# Side-chain changes in a minibinder against a Streptomyces DNA-binding protein

The binder covered a largely hydrophobic surface on a DNA-binding protein from Streptomyces. Target helices supplied valines, leucines, alanines and a phenylalanine, while adjoining loops added a tryptophan and a threonine. Acidic residues lay beside this nonpolar patch. The starting design, a minibinder of 72 residues, met it with two helices.

Target sequence: MAVLTVGKVLRFDEVKGYGFIAPEEGGEDVFMHANDLVDEKYLYQAGSSVEFFLESGEKGPKASEIRLSYQPSPNRITPQAAKAPAAGADRVPADRFQAELTEALLDGVDTLTAAQVRAVRAVVSTVVRGHGWITG

Starting design: SRKRKIRRIKKAARTIKKLLIKMMKKALAKYAKAKGLSGKEIKALLKFYKKQAKQIAKIVKKVLIKLKLPNN

In silico complex, binder last:
Amino acid sequence: MAVLTVGKVLRFDEVKGYGFIAPEEGGEDVFMHANDLVDEKYLYQAGSSVEFFLESGEKGPKASEIRLSYQPSPNRITPQAAKAPAAGADRVPADRFQAELTEALLDGVDTLTAAQVRAVRAVVSTVVRGHGWITG
Amino acid sequence: SRKRKIRRIKKAARTIKKLLIKMMKKALAKYAKAKGLSGKEIKALLKFYKKQAKQIAKIVKKVLIKLKLPNN
């Protein structure tokens, strides 16, 4: 019996095409595969809230029909807790890169709509992440 | 070396420009079909989008250099 479940992405490796979700109600981490994503895979990042159907797989619990959820944000003391960037001199935190890129696009190309900025960020992030230049 | 990192960033920016132009052409083709645009209108919009992609690629290069190769 498939059960609609809410959880948070722990990590998702776009290159390998898989990751894990922590169910909000607790329990084992749930496997997620790129083939089971409803939205574009670059939208699924660590910390994203998702809804999915929990299933039993051969290697433990797995998720299907994984879609981004705008419900519940844990409101609190939220994790603006800085993630100190790891030492690698060649890497930049992804959230820092995206924030800088977004501000630079809005300042430098004022003809872009918000939808166009999102599409551009997606293309840029894909290439930059493929070079291993951003973490997360 | 720093020269090598800058060269790789310039190459990535060029790749991004090409991919953006490809994405923009695909979006333009759908829009042109839906709106019945003439060939002249399509060429004008494509010229605008190519200019936009060039601007974006320059911005991406500057951001990458700023963040990966902080000031000397």

Nothing was tested at the bench: all structures and effects on binding were model predictions. Each round changed the working design, the best so far, and was compared with it.

## 1. Leu64→Trp

Leu64, in the binder's second helix, sat against the target's Phe97, Val128 and Trp133. With tryptophan there, predicted binding was greatly reduced. The model could not place the variant reliably, perhaps because the indole ring was too large for the space among those side chains.

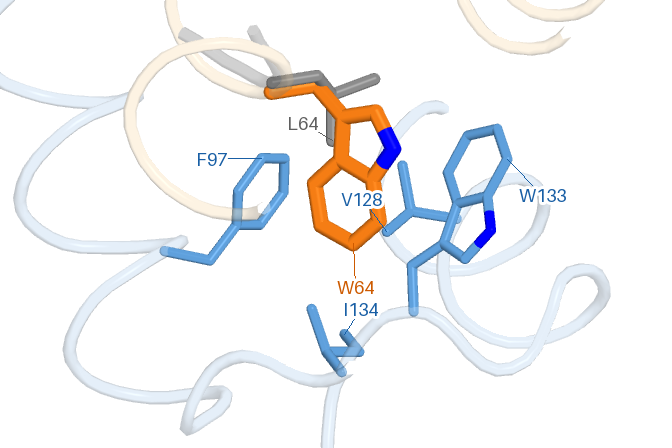
Leu64→Trp laid onto the earlier pose, with the old side chain gray, the new one orange, and target Phe97, Val128, Trp133 and Ile134 blue. Each close-up shows one of several predicted models, with close polar atoms joined by dashes; the text goes by what most predictions agree on, which may be fewer bonds.

## 2. Leu19→Ile

In the binder's first helix, Leu19 touched target Val123. Its isomer isoleucine ranked about the same and was not kept. The Val123 contact survived, although binder Met23 lost target Ala119, suggesting that the branching at position 19 mattered little.

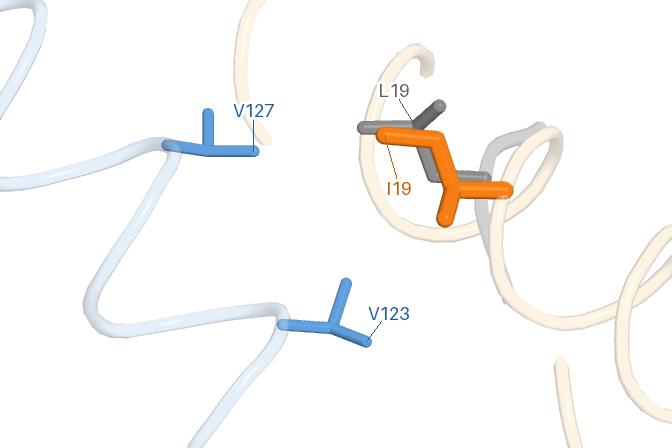
Leu19→Ile beside target Val123 and Val127.

## 3. Leu67→Glu

Leu67, late in the binder's second helix, lay against target Val92, Phe97 and Glu100. The glutamate variant underperformed in silico. It still met Val92 but lost Phe97 and brought a negative charge close to Glu100. Repulsion and poorer nonpolar packing probably both contributed.

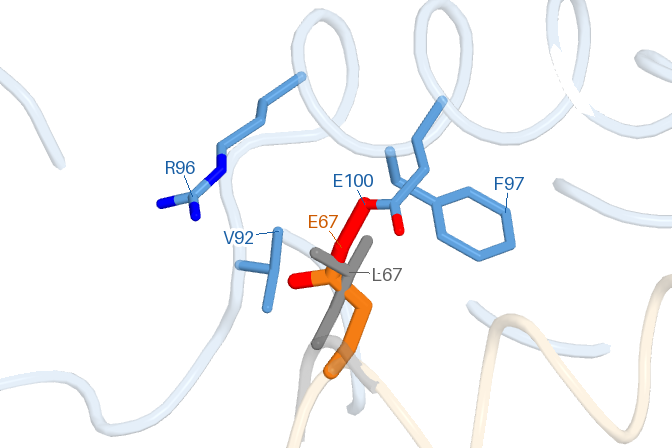
Leu67→Glu with target Val92, Arg96, Phe97 and Glu100.

## 4. Ile59→Phe

From the second helix, binder Ile59 covered target Ala104, Leu105 and Gly108. Phenylalanine made the design far less likely to bind, by the model, and no dependable arrangement of the complex emerged. Alanine and glycine let helices approach closely, which may have left no room for a rigid ring.

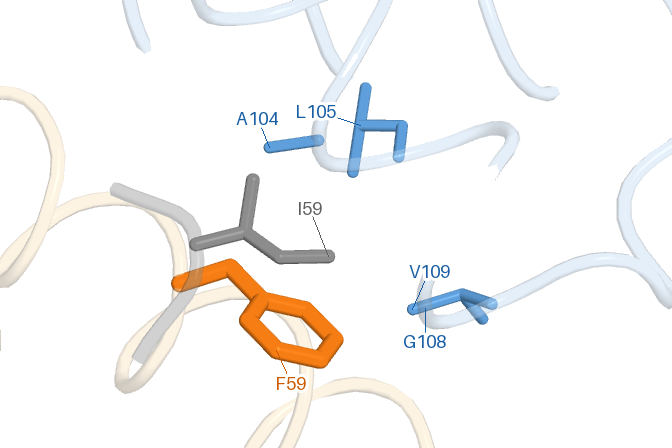
Ile59→Phe near target Ala104, Leu105, Gly108 and Val109.

## 5. Met23→Tyr

Met23 of the binder's first helix rested on target Ala119. The change to tyrosine was predicted to be harmful. The ring kept Ala119 and also reached target Asp39, so the contacts offered no clear explanation for the decline.

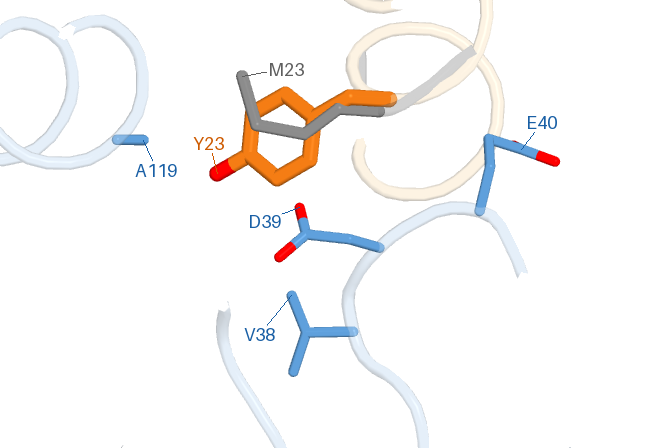
Met23→Tyr, with the old binder laid onto the new pose, near target Val38, Asp39, Glu40 and Ala119.

## 6. Val60→Ile

Binder Val60, in the second helix, faced target Val124. Isoleucine, one carbon larger, ranked lower. It kept Val124, and new binder–target pairs appeared: a Lys22–Glu14 salt bridge, Met23–Tyr42 and Pro70–Trp133. However, binder Ile59 lost target Leu105, and binder Leu64 lost target Val128. The added bulk may have loosened central packing that mattered more than the outlying gains.

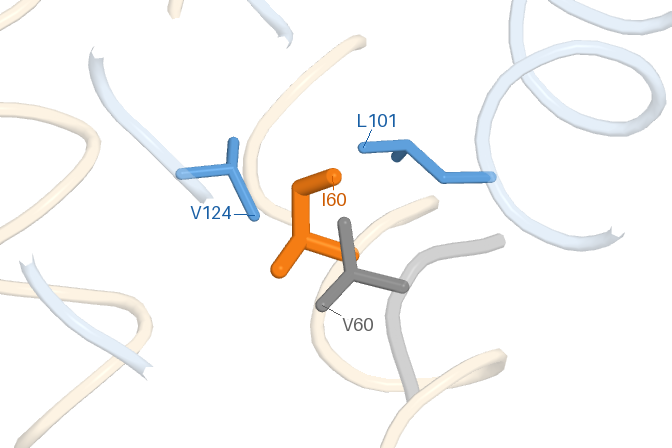
Val60→Ile beside target Leu101 and Val124.

## 7. Ile16→Trp

Ile16, on the binder's first helix, met target Val124 and Val127. Tryptophan underperformed by a wide margin in silico, and its placement on the target was too uncertain to assign contacts. The large ring plausibly kept the helix from settling against the valines.

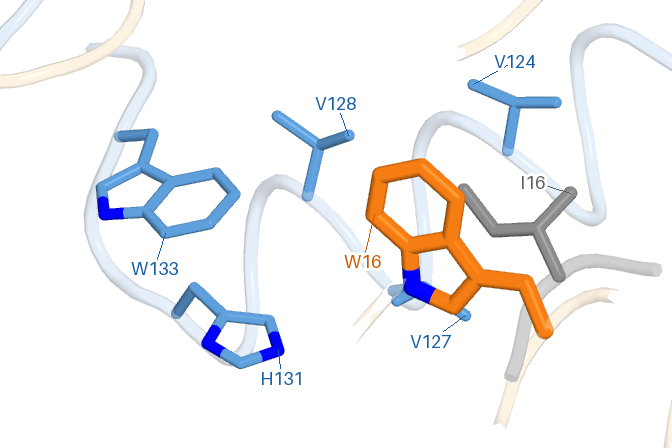
Ile16→Trp laid onto the earlier pose, with target Val124, Val127, Val128, His131 and Trp133.

## 8. Ile59→Thr

This round returned to binder Ile59, over target Ala104, Leu105 and Gly108. With threonine, predicted binding was essentially unchanged, and isoleucine stayed. Thr59 retained Ala104 and Leu105, while target Val109 traded binder Gln52 for binder Gln55 and Ile56. Set beside the phenylalanine result, this suggested that the position tolerated some polarity more readily than extra bulk.

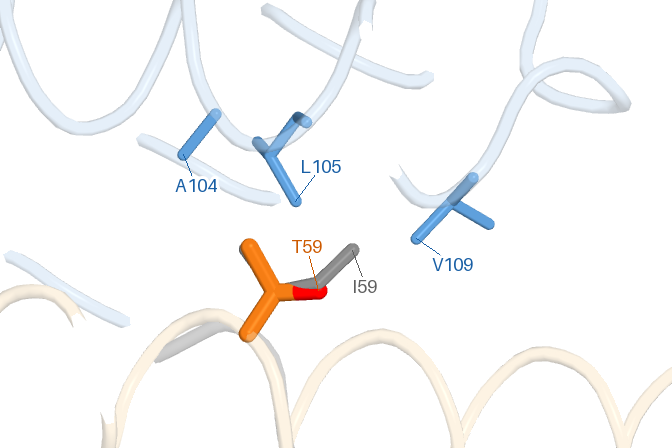
Ile59→Thr, with the old binder laid onto the new pose, beside target Ala104, Leu105 and Val109.

## 9. Val60→Met

Binder Val60, the neighbor of target Val124, was next replaced by flexible, unbranched methionine. Predicted binding was reduced. Met60 still touched Val124, and no contact change accounted for the loss. Since isoleucine had also fallen short, the space seemed sized for valine.

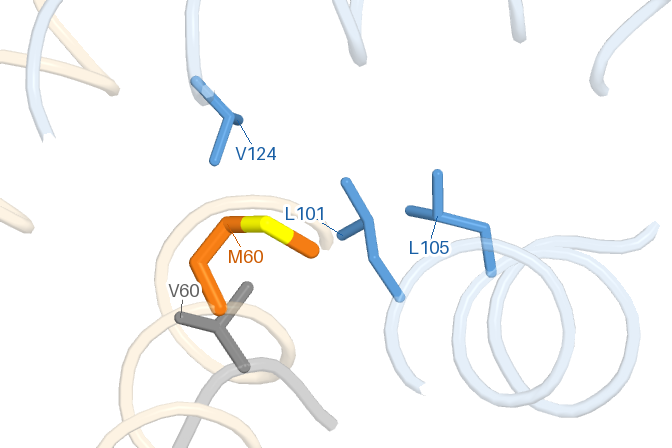
Val60→Met with target Leu101, Leu105 and Val124.

## 10. Lys66→Trp

Lys66, in the binder's second helix, formed a salt bridge with target Glu100. Tryptophan was predicted to be harmless, though it offered no gain and was not adopted. It only grazed target Arg96 and Glu100, and the binder shifted on the target. Either the bridge was worth little or the shift made up for it.

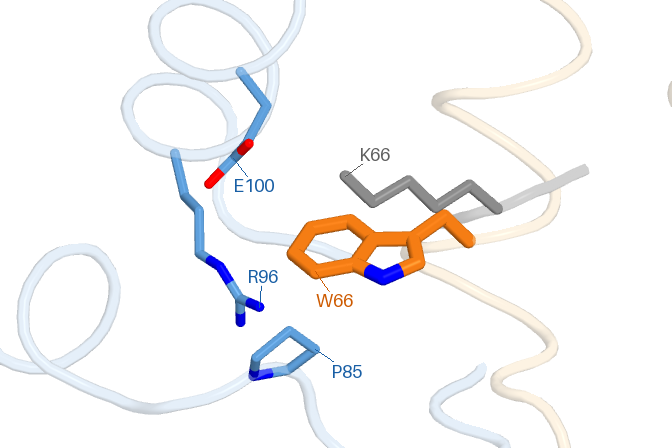
Lys66→Trp near target Pro85, Arg96 and Glu100.

## 11. Val63→Leu

Val63, in the binder's second helix, touched target Phe97. Leucine outperformed it in silico, and the variant became the working design. The longer side chain reached target Glu100 and Leu101 as well as Phe97, probably filling space that valine had left empty. Elsewhere, the binder–target pairs Leu19–Gln45 and Met23–Tyr42 formed, along with a Lys22–Glu14 salt bridge, while binder Ile59 lost target Leu105.

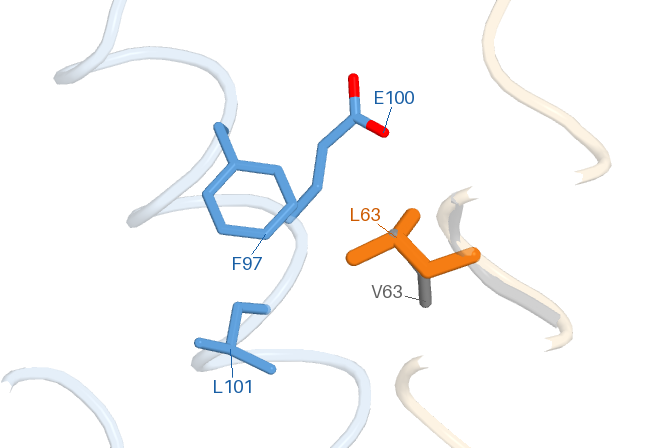
Val63→Leu, with the old binder laid onto the new pose, beside target Phe97, Glu100 and Leu101.

## 12. Lys68→Leu

In the working design, Lys68 of the second helix made only glancing contact with target Asp90. Leucine improved predicted binding and was carried forward alongside Leu63. It lay against both Asp90 and target Trp133. The likely benefit was nonpolar cover for the tryptophan ring, which leucine supplies better than a mobile, charged lysine.

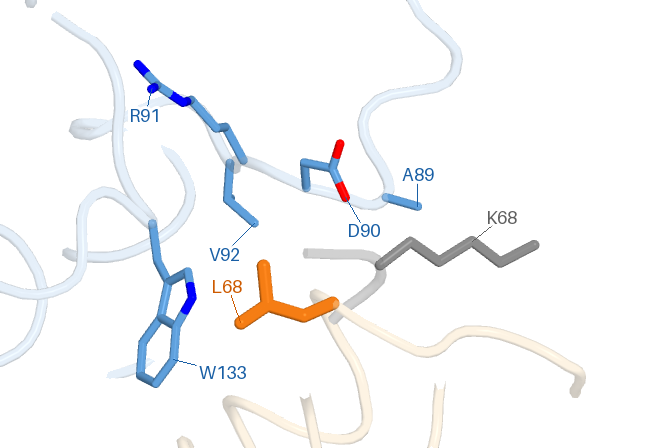
Lys68→Leu with target Ala89, Asp90, Arg91, Val92 and Trp133.

## 13. Tyr31→Glu

Tyr31, in the binder's first helix, had no persistent partner on the target. Glutamate ranked about level with the working design and was set aside. It found no partner either, which probably explained the indifference, although binder Met23 lost its contact with target Tyr42.

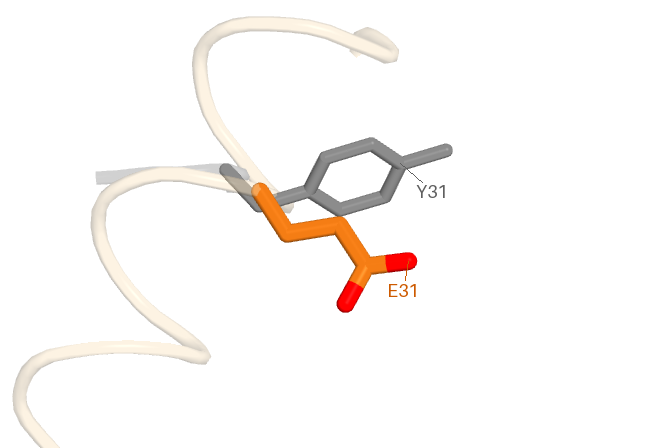
Tyr31→Glu, with the old binder laid onto the new pose and no target residue near enough to draw.

## 14. Leu45→Lys

Binder Leu45 sat in the second helix without consistently touching the target. Lysine left predicted binding about where it had been, and leucine remained. The new side chain also stayed out of the interface, so its charge presumably had little to act on.

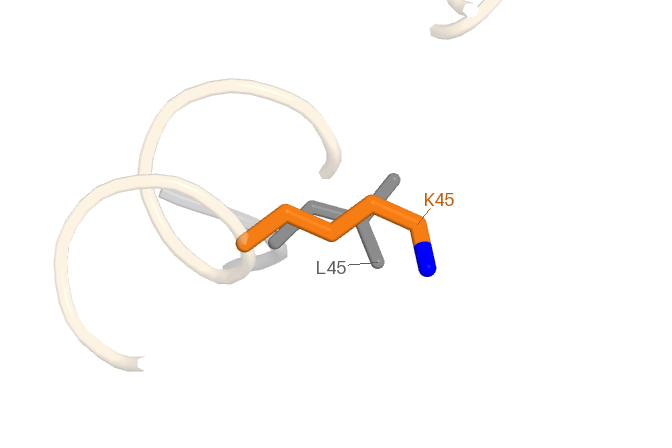
Leu45→Lys, with no target residue close enough to show.

## 15. Arg8→Lys

Arg8, early in the binder's first helix, hydrogen-bonded to the backbone of target His131 and leaned on target Trp133. By the model, the lysine variant was about as likely to bind, so arginine was retained. Lys8 kept Trp133 but lost the hydrogen bond, implying that this bond added little.

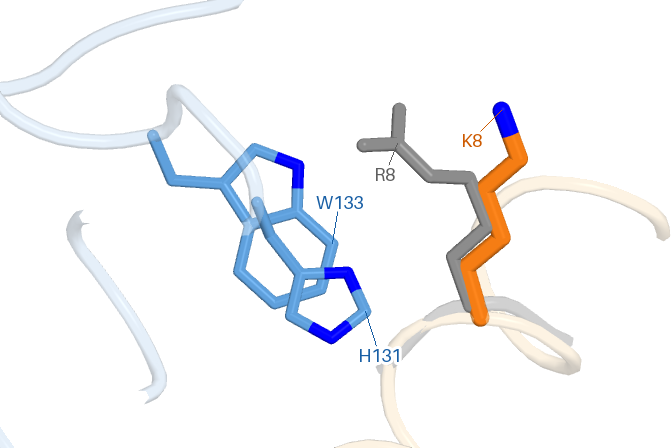
Arg8→Lys beside target His131 and Trp133.

## 16. Ile56→Tyr

Ile56, in the binder's second helix, nestled among target Leu105, Leu112 and Val120. Tyrosine ranked far lower. It kept Leu112 and Val120 but exchanged Leu105 for target Val109. Binder Gln52 lost both its contact with Val109 and its hydrogen bond to target Thr111, and binder Leu19 lost target Gln45. The ring apparently overfilled an aliphatic pocket and disturbed the neighboring helical turn.

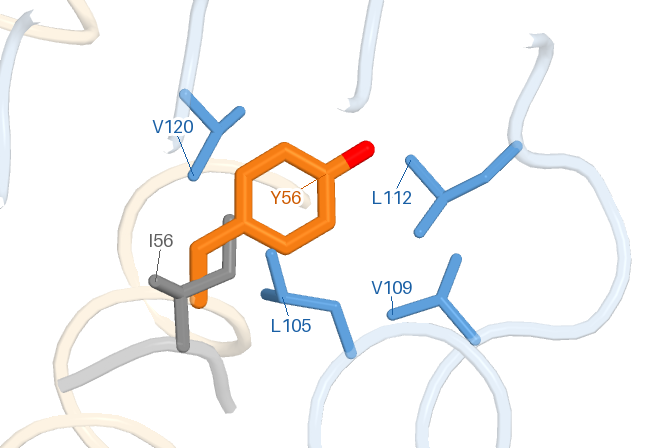
Ile56→Tyr among target Leu105, Val109, Leu112 and Val120.

## 17. Leu63→Phe

Binder Leu63 contacted target Phe97, Glu100 and Leu101. Enlarging it to phenylalanine was predicted to be harmful. The ring kept those partners and added target Ala104, but the binder–target pairs Ile56–Leu105 and Leu64–Trp133 separated, as did the Lys66–Glu100 salt bridge. Leucine seemed to fill a space that valine underfilled and phenylalanine crowded.

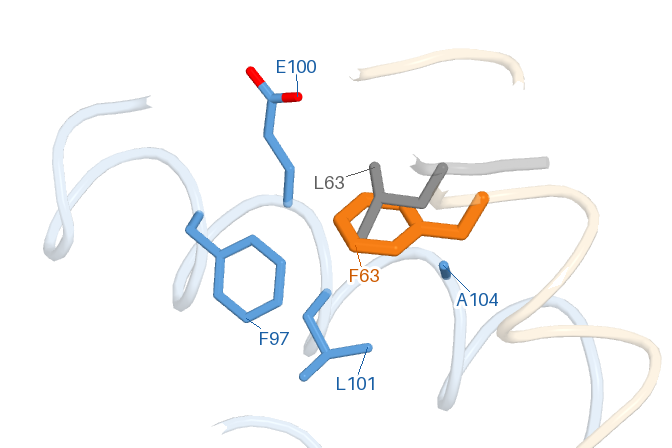
Leu63→Phe with target Phe97, Glu100, Leu101 and Ala104.

## 18. Leu64→Glu

Binder Leu64 still lay among target Phe97, Val128 and Trp133. Glutamate reduced predicted binding. Only the Trp133 contact remained, probably because a carboxylate is costly to bury among nonpolar groups. Together with the tryptophan result, this pointed to a need for a hydrophobic side chain of moderate size.

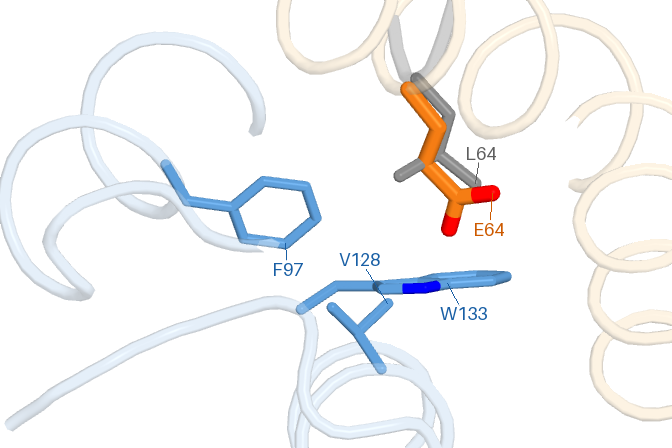
Leu64→Glu beside target Phe97, Val128 and Trp133.

## 19. Leu20→Asp

Leu20, in the binder's first helix, rested against target Val120 and Val123. Aspartate performed about equally in silico and was not kept. It scarcely reached either valine, and the binder–target pairs Leu19–Gln45, Lys22–Glu14 and Met23–Tyr42 were lost. The contacts did not explain why these losses cost so little.

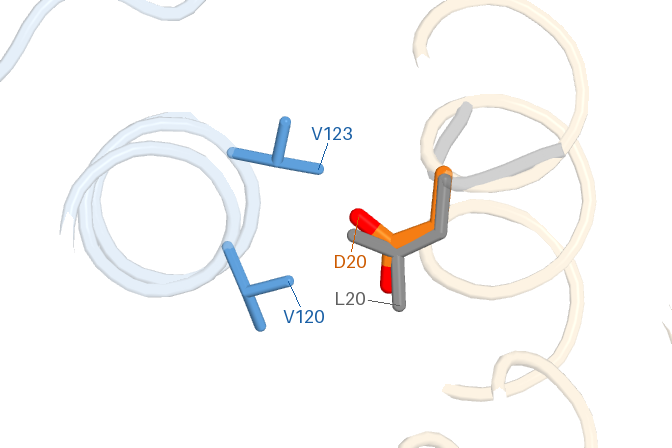
Leu20→Asp, with the old binder laid onto the new pose, near target Val120 and Val123.

## The final design and what the predictions favored

The best design carried Val63→Leu and Lys68→Leu. It ranked far higher than the starting design in predicted binding, and its interface was modelled with confidence.

Final design: SRKRKIRRIKKAARTIKKLLIKMMKKALAKYAKAKGLSGKEIKALLKFYKKQAKQIAKIVKKLLIKLLLPNN

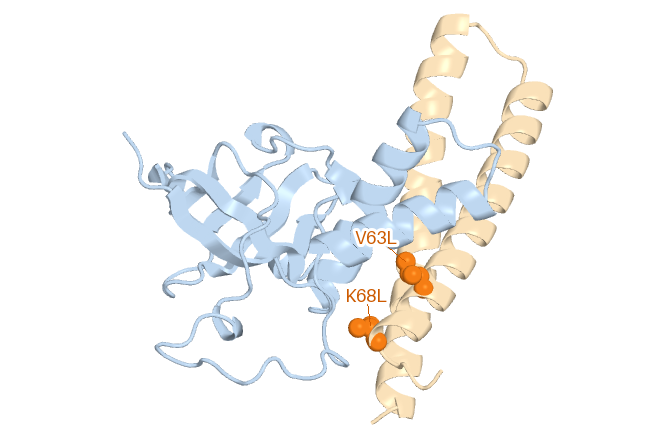
The final complex, with the target pale blue, the binder pale orange, and the changed side chains Leu63 and Leu68 as orange spheres.

The predictions favored closely fitted aliphatic side chains at the center of the interface. Binder Ile16 and Val60 covered target Val124, binder Ile56 sat among target Leu105, Leu112 and Val120, and binder Leu63, Leu64 and Leu67 gathered around target Phe97. Binder Leu68 added cover for target Trp133. Size mattered: of the residues tried, valine did best at binder position 60 and leucine at 63, while 59 accepted either isoleucine or threonine.

The predictions disfavored aromatic replacements at binder positions 16, 56, 59 and 64 most strongly, and also those at 23 and 63. They likewise argued against enlarging position 60 or placing glutamate at 64 or 67. The single changes tried at binder positions 8, 19, 20, 31, 45 and 66 made little difference. Extra contacts alone did not ensure better predicted binding; the gains came from fitting leucine beside the target's Phe97 and Trp133.